# Tuning a nanobody interface against phosphoglycolate phosphatase

A protein surface that mixes nonpolar side chains, charges and exposed backbone poses a chemical problem. A binder gains by covering the nonpolar parts, but each polar group it buries loses water and needs a new partner. The site considered here, where the two ends of the phosphoglycolate phosphatase chain lie together, is such a surface.

Target sequence: MPEFHAVLFDFFGTLTRSVQRGAAHRSTAELLGCPVEALAAVLDRSYYQRASGLFGDAESTLRWVCDQAGVSPPESALRAAVLSRHRAVRADTRLRDEAVPVLTALRRRGLGTGLVSDCTHELPAFLPQLAVDPLLDVRVFSVEVGRCKPDPALYLAACQRLGLAPANCLYVGDGGSRELTGATRVGLTAVRLAAPDLAEHMVFDAEPDWTGPVLRSLTEVLDLVDPAAVPA

Starting nanobody: EVQLVESGGGLVQPGGSLRLSCVGSGRIFRTFRMGWYRQAPGQEPEFLARINIVGNPKYADSVKGRFTISRDLAKSTVYLQMDYLKPEDTAVYYCNAYNTATKEDAWGQGTQVTVSS

Predicted complex (target, then binder):
Amino acid sequence: MPEFHAVLFDFFGTLTRSVQRGAAHRSTAELLGCPVEALAAVLDRSYYQRASGLFGDAESTLRWVCDQAGVSPPESALRAAVLSRHRAVRADTRLRDEAVPVLTALRRRGLGTGLVSDCTHELPAFLPQLAVDPLLDVRVFSVEVGRCKPDPALYLAACQRLGLAPANCLYVGDGGSRELTGATRVGLTAVRLAAPDLAEHMVFDAEPDWTGPVLRSLTEVLDLVDPAAVPA
Amino acid sequence: EVQLVESGGGLVQPGGSLRLSCVGSGRIFRTFRMGWYRQAPGQEPEFLARINIVGNPKYADSVKGRFTISRDLAKSTVYLQMDYLKPEDTAVYYCNAYNTATKEDAWGQGTQVTVSS
Repeated sequence: MPEFHAVLFDFFGTLTRSVQRGAAHRSTAELLGCPVEALAAVLDRSYYQRASGLFGDAESTLRWVCDQAGVSPPESALRAAVLSRHRAVRADTRLRDEAVPVLTALRRRGLGTGLVSDCTHELPAFLPQLAVDPLLDVRVFSVEVGRCKPDPALYLAACQRLGLAPANCLYVGDGGSRELTGATRVGLTAVRLAAPDLAEHMVFDAEPDWTGPVLRSLTEVLDLVDPAAVPA
Repeated sequence: EVQLVESGGGLVQPGGSLRLSCVGSGRIFRTFRMGWYRQAPGQEPEFLARINIVGNPKYADSVKGRFTISRDLAKSTVYLQMDYLKPEDTAVYYCNAYNTATKEDAWGQGTQVTVSS
């Protein structure tokens, strides 16, 4: 019988609503001197290299992207584009209404809470501004670890920082980056979030063949964890 | 749409054991909490045990320690192992599948358990 002492969450599409690139990315492309379609194409095919931090910091990463797009902007335009990209990714990001209530309820029950995200440099920079941040005990970002899901390193880092065995952790994600398979292989119990809005969610390397447990709302997480020691 | 078929009921002596099975359709355990209830004639249905989609069981106090719920995901089957049976356990036993998000609620046809000398 699994006894959960913590819940780990994916971020994009799980704690947030469906994510797609919005209009603000056009401003980034303009600063770089390339068509927005060319920028998007490089970003799409390089996601895991960028999310693993392969090219260094945000500026060095965007410089590499420009090289792939065939442009060489001045340094001042490149630095402005780093900020523009930060704002664009932030603008694409909306927390689910239930995210704060669910995290609050988990903490009230004495469960650990964690974030395990494949992400580029923008998320670590803006997460402290979000209402979920003070409700997270641990935060693991692929760009800082140097590995992406489904690599064990992200899951193990989260469990280690919580002081818990993987078997005592529940993992919740929408299925991007084969994250549910990755969590299961490490020994976590994984559940997919299949919320109605996720049909339009921008996801890389999805898991359409997931046969394990599925939720339609984050609030259902509360039904899965044992309230064994919930005092009145 | 969801179909549940119970089996394993019958006549057993007091102190005996019985294992009930419930075969569900498709990938039922993916989204449905599974449970066992019983109903004796003229009584309200009584909750016995349930197992959620991640495998955590809960039991009614009246059967805790004697009954065990389990499942076999590959066979789409949930079980109720009943030990130390008493005449008071005589009832029709029902398998239930419930999805808390959609409120979908499905029941099997029931299987008779009779505990008598």

Numbering is sequential along each chain and follows no antibody scheme. All structures and effects below were computed, and remain plausible predictions that no experiment has checked.

In the starting design, Arg30 in CDR1, the first binding loop, hydrogen-bonded to the backbone of the target's Trp210 and Val214. In CDR2, Ile53 and Val54 rested on the target's Pro213 and Leu224, with Val54 also reaching Phe4 and Thr189. The binder's Asn56 and Pro57 met the target's Pro2 and Met1, respectively. Each nanobody variant was made from, and compared with, the best design so far, called the parent.

## Threonine 31 to serine and threonine 102 to methionine

With Ser31 in CDR1 and Met102 in CDR3, predicted binding improved. Thr31 had grazed the target's Val214, and serine brushed both Val214 and Glu220. Thr102 had lacked a steady contact, whereas methionine lay against the target's Arg216. Its long, flexible side chain may suit arginine's hydrocarbon stem, although neither mutation was tested alone. This variant became the parent.

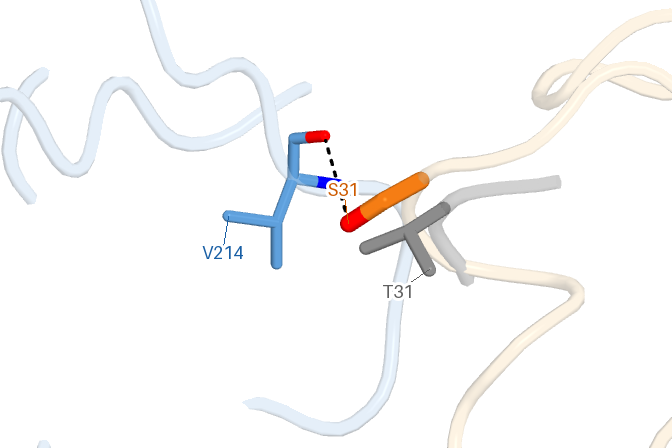
Threonine 31 to serine near the target's Val214, with the old side chain gray, the new one orange and target residues blue. Throughout, dashed lines are the polar contacts of just the one model drawn; the text follows the consensus of the predictions, so the two can differ.

## Arginine 30 to threonine and serine 31 to tyrosine

These neighboring CDR1 mutations reduced predicted binding and left no reliable docking arrangement. The parent's Arg30 had hydrogen-bonded to the target backbone from Trp210 to Gly212 and at Val214. Threonine may have lacked the reach, or tyrosine may have crowded the spot where Ser31 brushed the target.

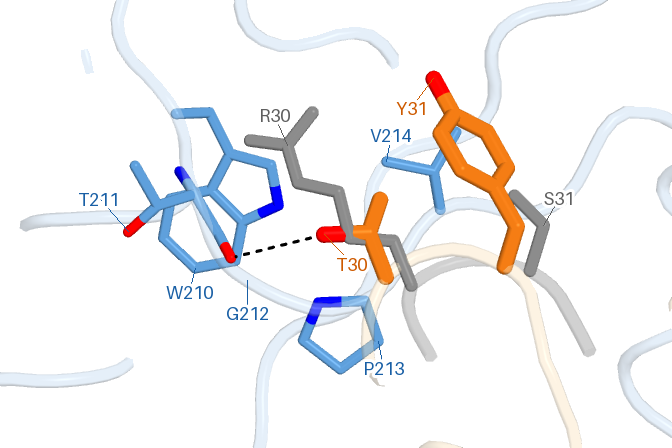
Arginine 30 to threonine and serine 31 to tyrosine, with target residues Trp210 to Val214.

## Arginine 33 to tyrosine and alanine 101 to glycine

Tyr33 in CDR1 and Gly101 in CDR3 sharply reduced predicted binding, and the complex could not be modelled with confidence. Arg33 had made no steady target contact, while Ala101 had leaned on the target's Glu220. Glycine removed that methyl group and may have loosened the loop, but either mutation could have been responsible.

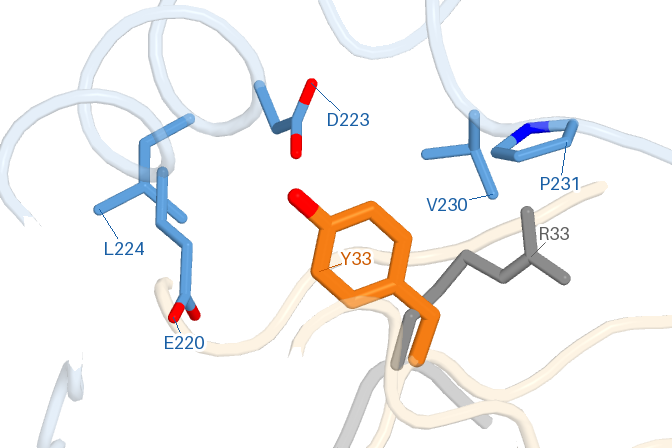
Arginine 33 to tyrosine, with the target's Glu220, Asp223, Leu224, Val230 and Pro231.

## Arginine 50 to serine and tyrosine 98 to proline

For Ser50 in CDR2 with Pro98 in CDR3, predicted binding was greatly reduced and the placement uncertain. Neither original residue had steadily touched the target, so contacts offered no explanation. Proline, which restricts the backbone and lacks an amide hydrogen, may have distorted the base of CDR3.

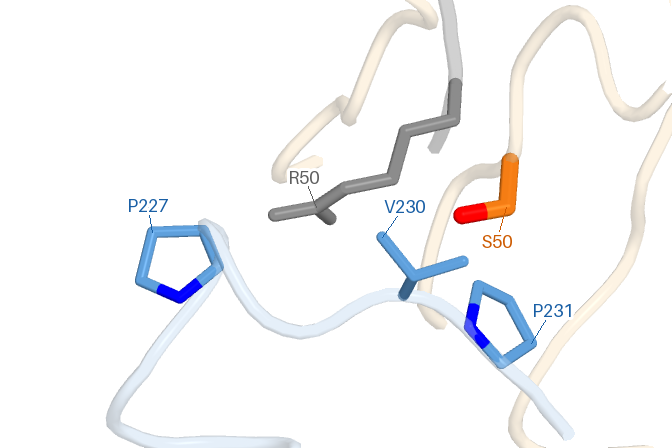
Arginine 50 to serine, with the target's Pro227, Val230 and Pro231.

## Phenylalanine 32 to serine

This CDR1 mutation reduced predicted binding, although neither residue kept a contact with the target. The aromatic ring may have supported the loop from within. The parent was retained.

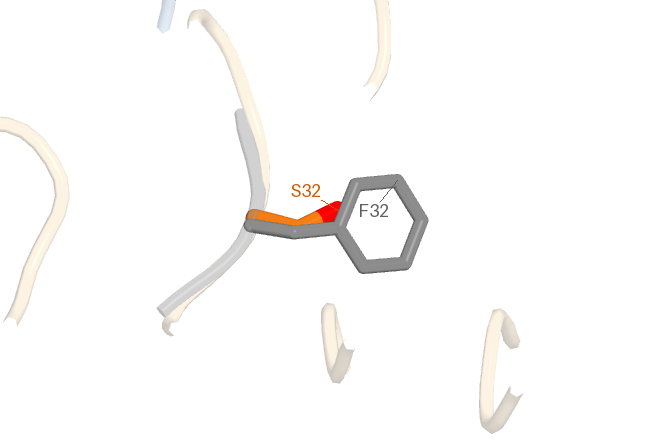
Phenylalanine 32 to serine, with no target residue close enough to be drawn.

## Proline 57 to alanine and threonine 100 to arginine

Combining Ala57 in CDR2 with Arg100 in CDR3 improved predicted binding. Alanine kept only a faint touch of the target's Met1. Arginine replaced threonine's hydrogen bond and packing at the target's Asp223 with a salt bridge, pairing opposite charges. The binder's Lys58 also gained a salt bridge to the target's Asp226, and framework Leu73 settled on the target's Gly212 and Pro213. Charge pairing was a plausible cause, though not isolated. Both mutations passed into the new parent.

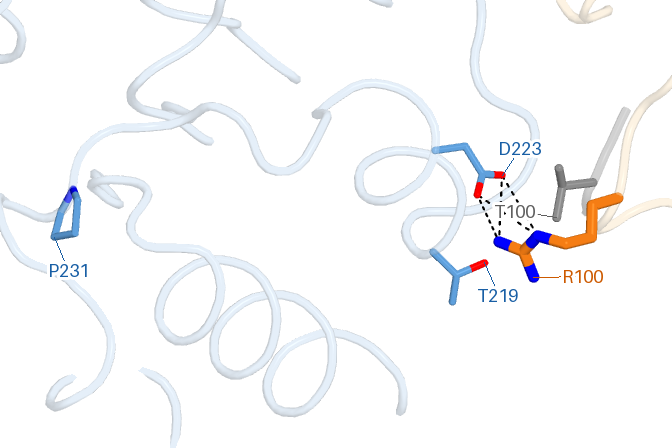
Threonine 100 to arginine, with the target's Thr219, Asp223 and Pro231.

## Arginine 30 to histidine

Histidine at this CDR1 position reduced predicted binding substantially. Arginine had lain along the target's Thr211, Gly212 and Val214, hydrogen-bonding to the backbone of the last two. Histidine only packed against Val214, and the binder's Asn56 lost its bond to the target's Pro2. The shorter ring apparently could not replace arginine's reach and hydrogen-bond donors.

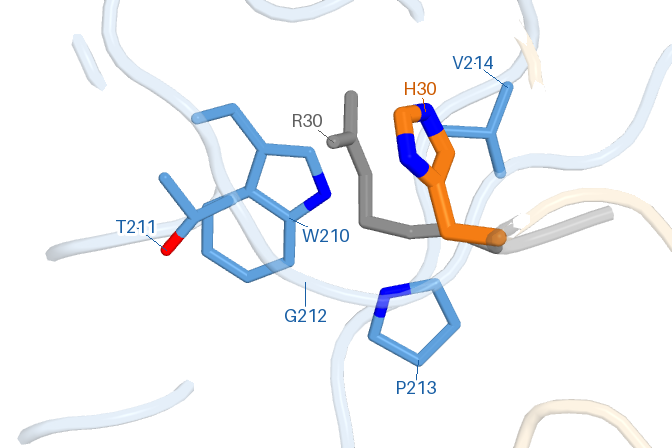
Arginine 30 to histidine, with target residues Trp210 to Val214.

## Lysine 58 to arginine and arginine 100 to leucine

With Arg58 in CDR2 and Leu100 in CDR3, predicted binding was strongly reduced and no dependable complex emerged. The original residues had formed salt bridges to the target's Asp226 and Asp223, respectively. Position 58 kept its charge, so leucine, unable to pair with a carboxylate, was the likelier cause.

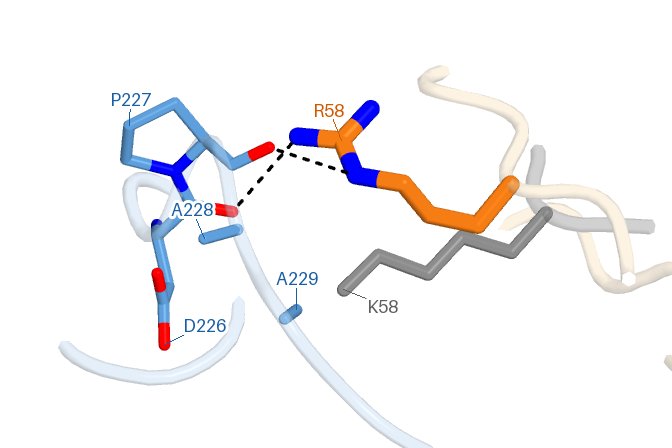
Lysine 58 to arginine, with target residues Asp226 to Ala229.

## Arginine 30 to tyrosine and isoleucine 53 to leucine

Tyr30 in CDR1 and Leu53 in CDR2 gave much reduced predicted binding, with no trustworthy orientation. Arginine's contacts along the target loop were at stake, as was isoleucine's fit on the target's Pro213 and Leu224. Leucine is similarly nonpolar but branches farther from the backbone, so both changes may have disturbed the fit.

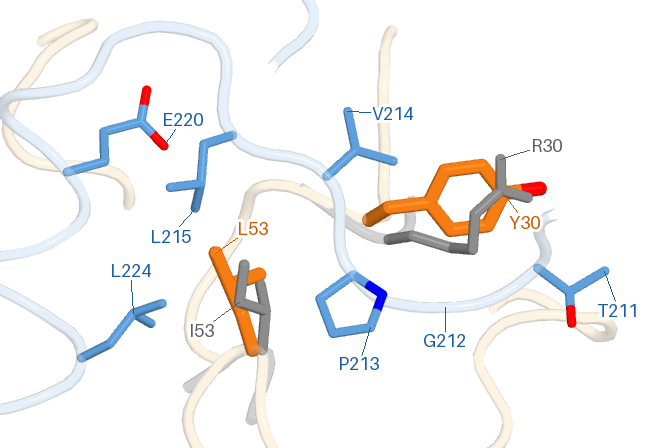
Arginine 30 to tyrosine and isoleucine 53 to leucine, with target residues Thr211 to Leu215, Glu220 and Leu224.

## Isoleucine 53 to methionine and glutamate 104 to glutamine

When Met53 in CDR2 accompanied Gln104 in CDR3, predicted binding was steeply reduced. Methionine kept isoleucine's partners and added the target's Leu215. Neutral glutamine lost glutamate's salt bridge to the target's Arg216, and the binder's Asn56 switched its hydrogen bond from the backbone of the target's Pro2 to that of Leu224. The extra packing seemingly failed to offset these changes.

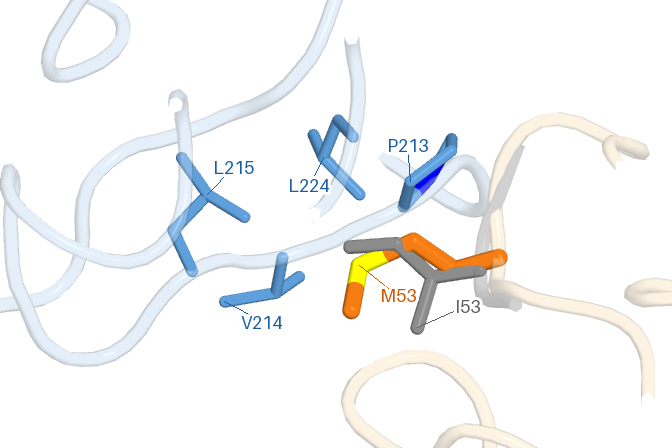
Isoleucine 53 to methionine, with target residues Pro213 to Leu215 and Leu224.

## Asparagine 56 to tryptophan

A tryptophan here in CDR2 reduced predicted binding. It still touched the target's Met1 and added Val225 and Pro227, but gave up asparagine's hydrogen bond to the Pro2 backbone. The binder's Asn52 and Lys58 lost their respective contacts with the target's Leu224 and Asp226, suggesting that the bulky ring displaced the loop.

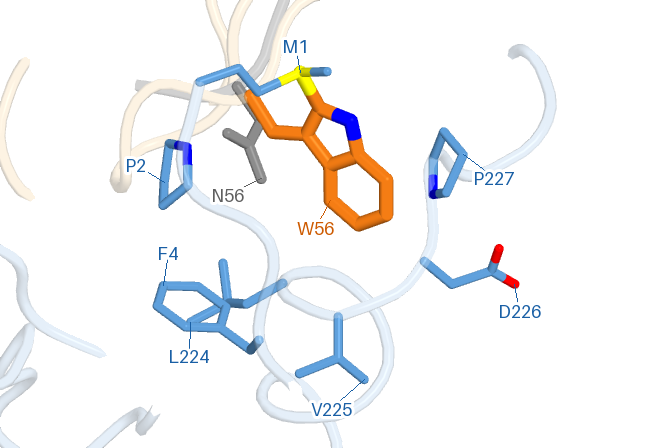
Asparagine 56 to tryptophan, with the target's Met1, Pro2, Phe4 and Leu224 to Pro227.

## Isoleucine 28 to valine and serine 31 to leucine

After these two CDR1 mutations, predicted binding was severely reduced and the docking unresolved. In the parent, Ile28 touched the target's Val214, while Ser31 hydrogen-bonded to that residue's backbone and packed against Arg216. Valine shortened one side chain and leucine exchanged a small hydroxyl for bulk, either of which could have spoiled the fit.

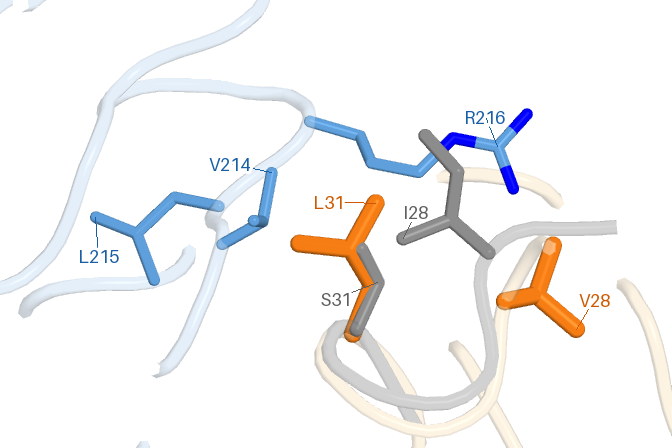
Serine 31 to leucine and isoleucine 28 to valine, overlaid on the parent's pose beside target residues Val214 to Arg216.

## Asparagine 99 to isoleucine and alanine 101 to threonine

This CDR3 pair reduced predicted binding by a wide margin. Ile99 traded asparagine's hydrogen bond to the target's Glu220 for packing on Arg216. Where alanine had rested on Glu220, Thr101 only skimmed the target's Arg216, Ser217 and Glu220. The binder also lost Arg30's hydrogen bond to the target's Gly212, the Lys58 salt bridge and the Met102 packing.

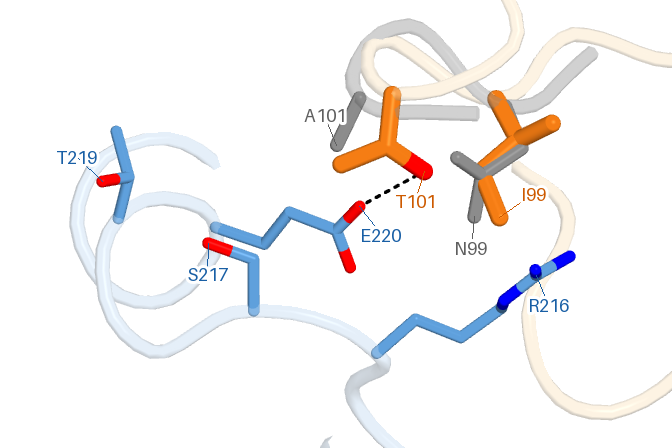
Alanine 101 to threonine and asparagine 99 to isoleucine, with the target's Arg216, Ser217, Thr219 and Glu220.

## Arginine 30 to phenylalanine and methionine 102 to aspartate

With Phe30 in CDR1 and Asp102 in CDR3, predicted binding was heavily reduced and no convincing complex formed. Phenylalanine's ring could not supply arginine's side-chain hydrogen bonds. Aspartate offered an opposite charge to the target's Arg216 but removed the nonpolar chain that had lain against it. Their separate effects remained unknown.

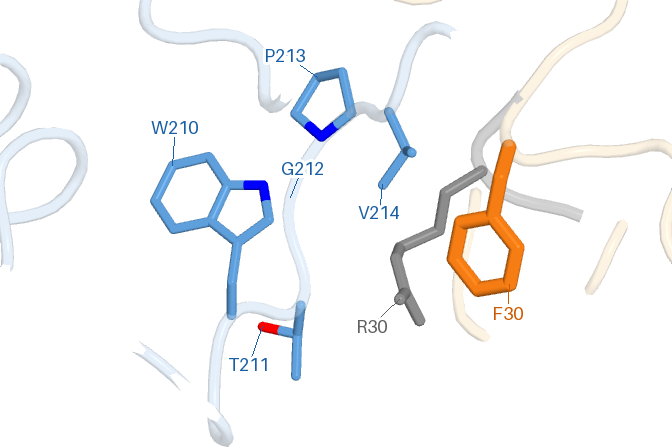
Arginine 30 to phenylalanine, with target residues Trp210 to Val214.

## Arginine 30 to threonine

Tested alone, this CDR1 mutation reduced predicted binding. Threonine touched the target's Gly212 and kept the backbone-to-backbone bond with Val214, which needs no particular side chain. It lost the hydrogen bond to Gly212 and the packing on Thr211 and Val214. The binder's Ser31 and Leu73 also lost contacts with this loop, suggesting that arginine helped seat other residues.

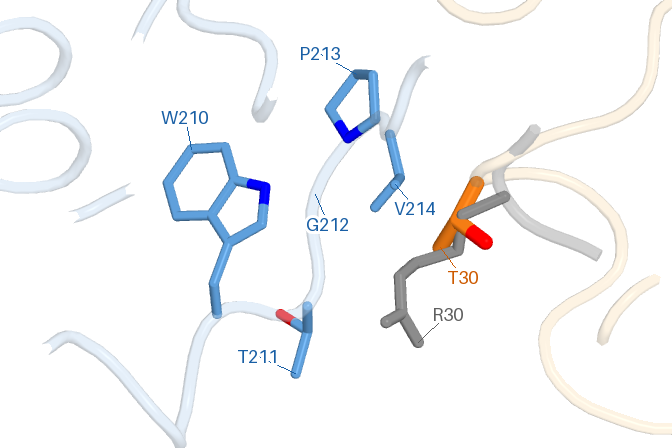
Arginine 30 to threonine, with target residues Trp210 to Val214.

## Alanine 101 to threonine

On its own, this CDR3 mutation improved predicted binding, and it was kept. Alanine had merely rested on the target's Glu220, whereas threonine, with its added hydroxyl and methyl, hydrogen-bonded to it and packed against Arg216 and Ser217. The binder's Arg100 gained a hydrogen bond to the target's Thr219. Because the parent was the same, the earlier paired loss pointed to Ile99, alone or in combination with Thr101.

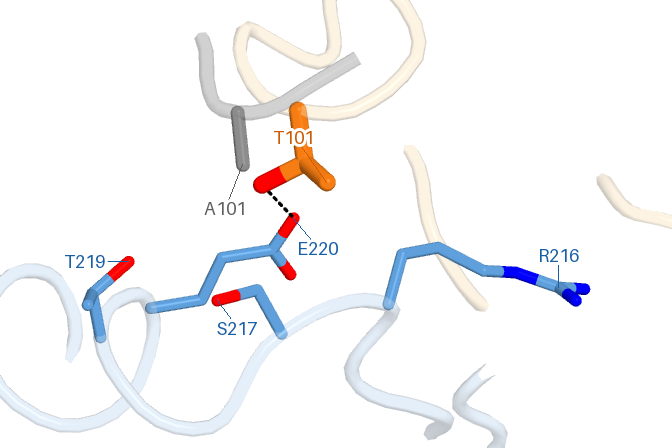
Alanine 101 to threonine, with the target's Arg216, Ser217, Thr219 and Glu220.

## Isoleucine 53 to leucine and asparagine 56 to proline

These CDR2 mutations greatly reduced predicted binding and left the nanobody's position in doubt. Leucine altered the shape facing the target's Pro213 and Leu224, while proline could not donate asparagine's hydrogen bond to the Pro2 backbone. Either might explain the loss.

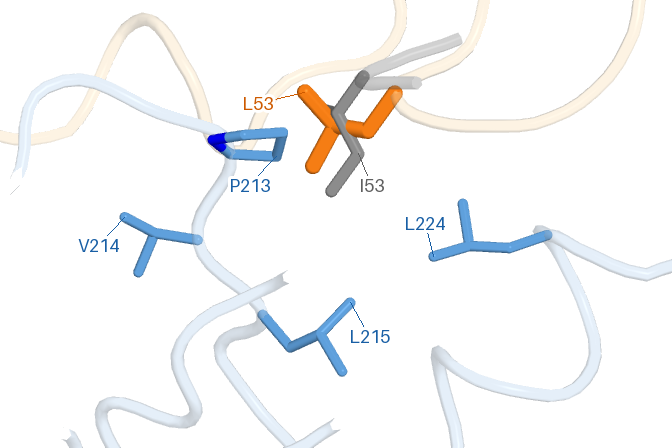
Isoleucine 53 to leucine, overlaid on the parent's pose beside target residues Pro213 to Leu215 and Leu224.

## The resulting design and what the site asks for

The best design carried Ser31, Ala57, Arg100, Thr101 and Met102. Its predicted binding was greatly improved over the start, and its interface was modelled with confidence.

Final sequence: EVQLVESGGGLVQPGGSLRLSCVGSGRIFRSFRMGWYRQAPGQEPEFLARINIVGNAKYADSVKGRFTISRDLAKSTVYLQMDYLKPEDTAVYYCNAYNRTMKEDAWGQGTQVTVSS

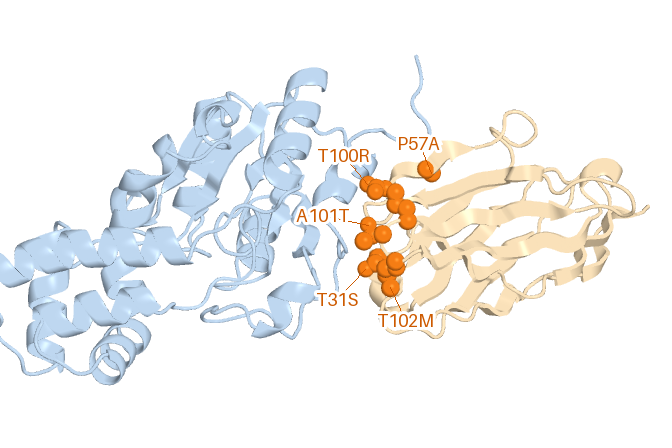
The final complex, with the target pale blue, the binder pale orange and side chains that differ from the start as orange spheres.

Along the target's loop from Thr211 to Arg216, the predictions favored a long hydrogen-bond donor, Arg30, beside a small polar Ser31, with Ile28, Leu73 and Met102 adding packing. On the target's largely nonpolar patch around Pro213 and Leu224, they favored keeping the branched Ile53 and Val54, with Asn56 bonding to the target's Pro2 backbone. The target's acidic helix suited polar and positive partners: Asn99 and Thr101 for Glu220, and Arg100 for Asp223.

The predictions argued against replacing Arg30, placing a large ring at binder position 56 or shrinking Phe32. More tentatively, since the evidence came from paired mutations, they disfavored bulk at 31, reshaping 53, nonpolar residues at 99 or 100, neutralizing Glu104, and proline at 56 or 98. Added packing did not appear to repay the loss of a well-placed polar contact.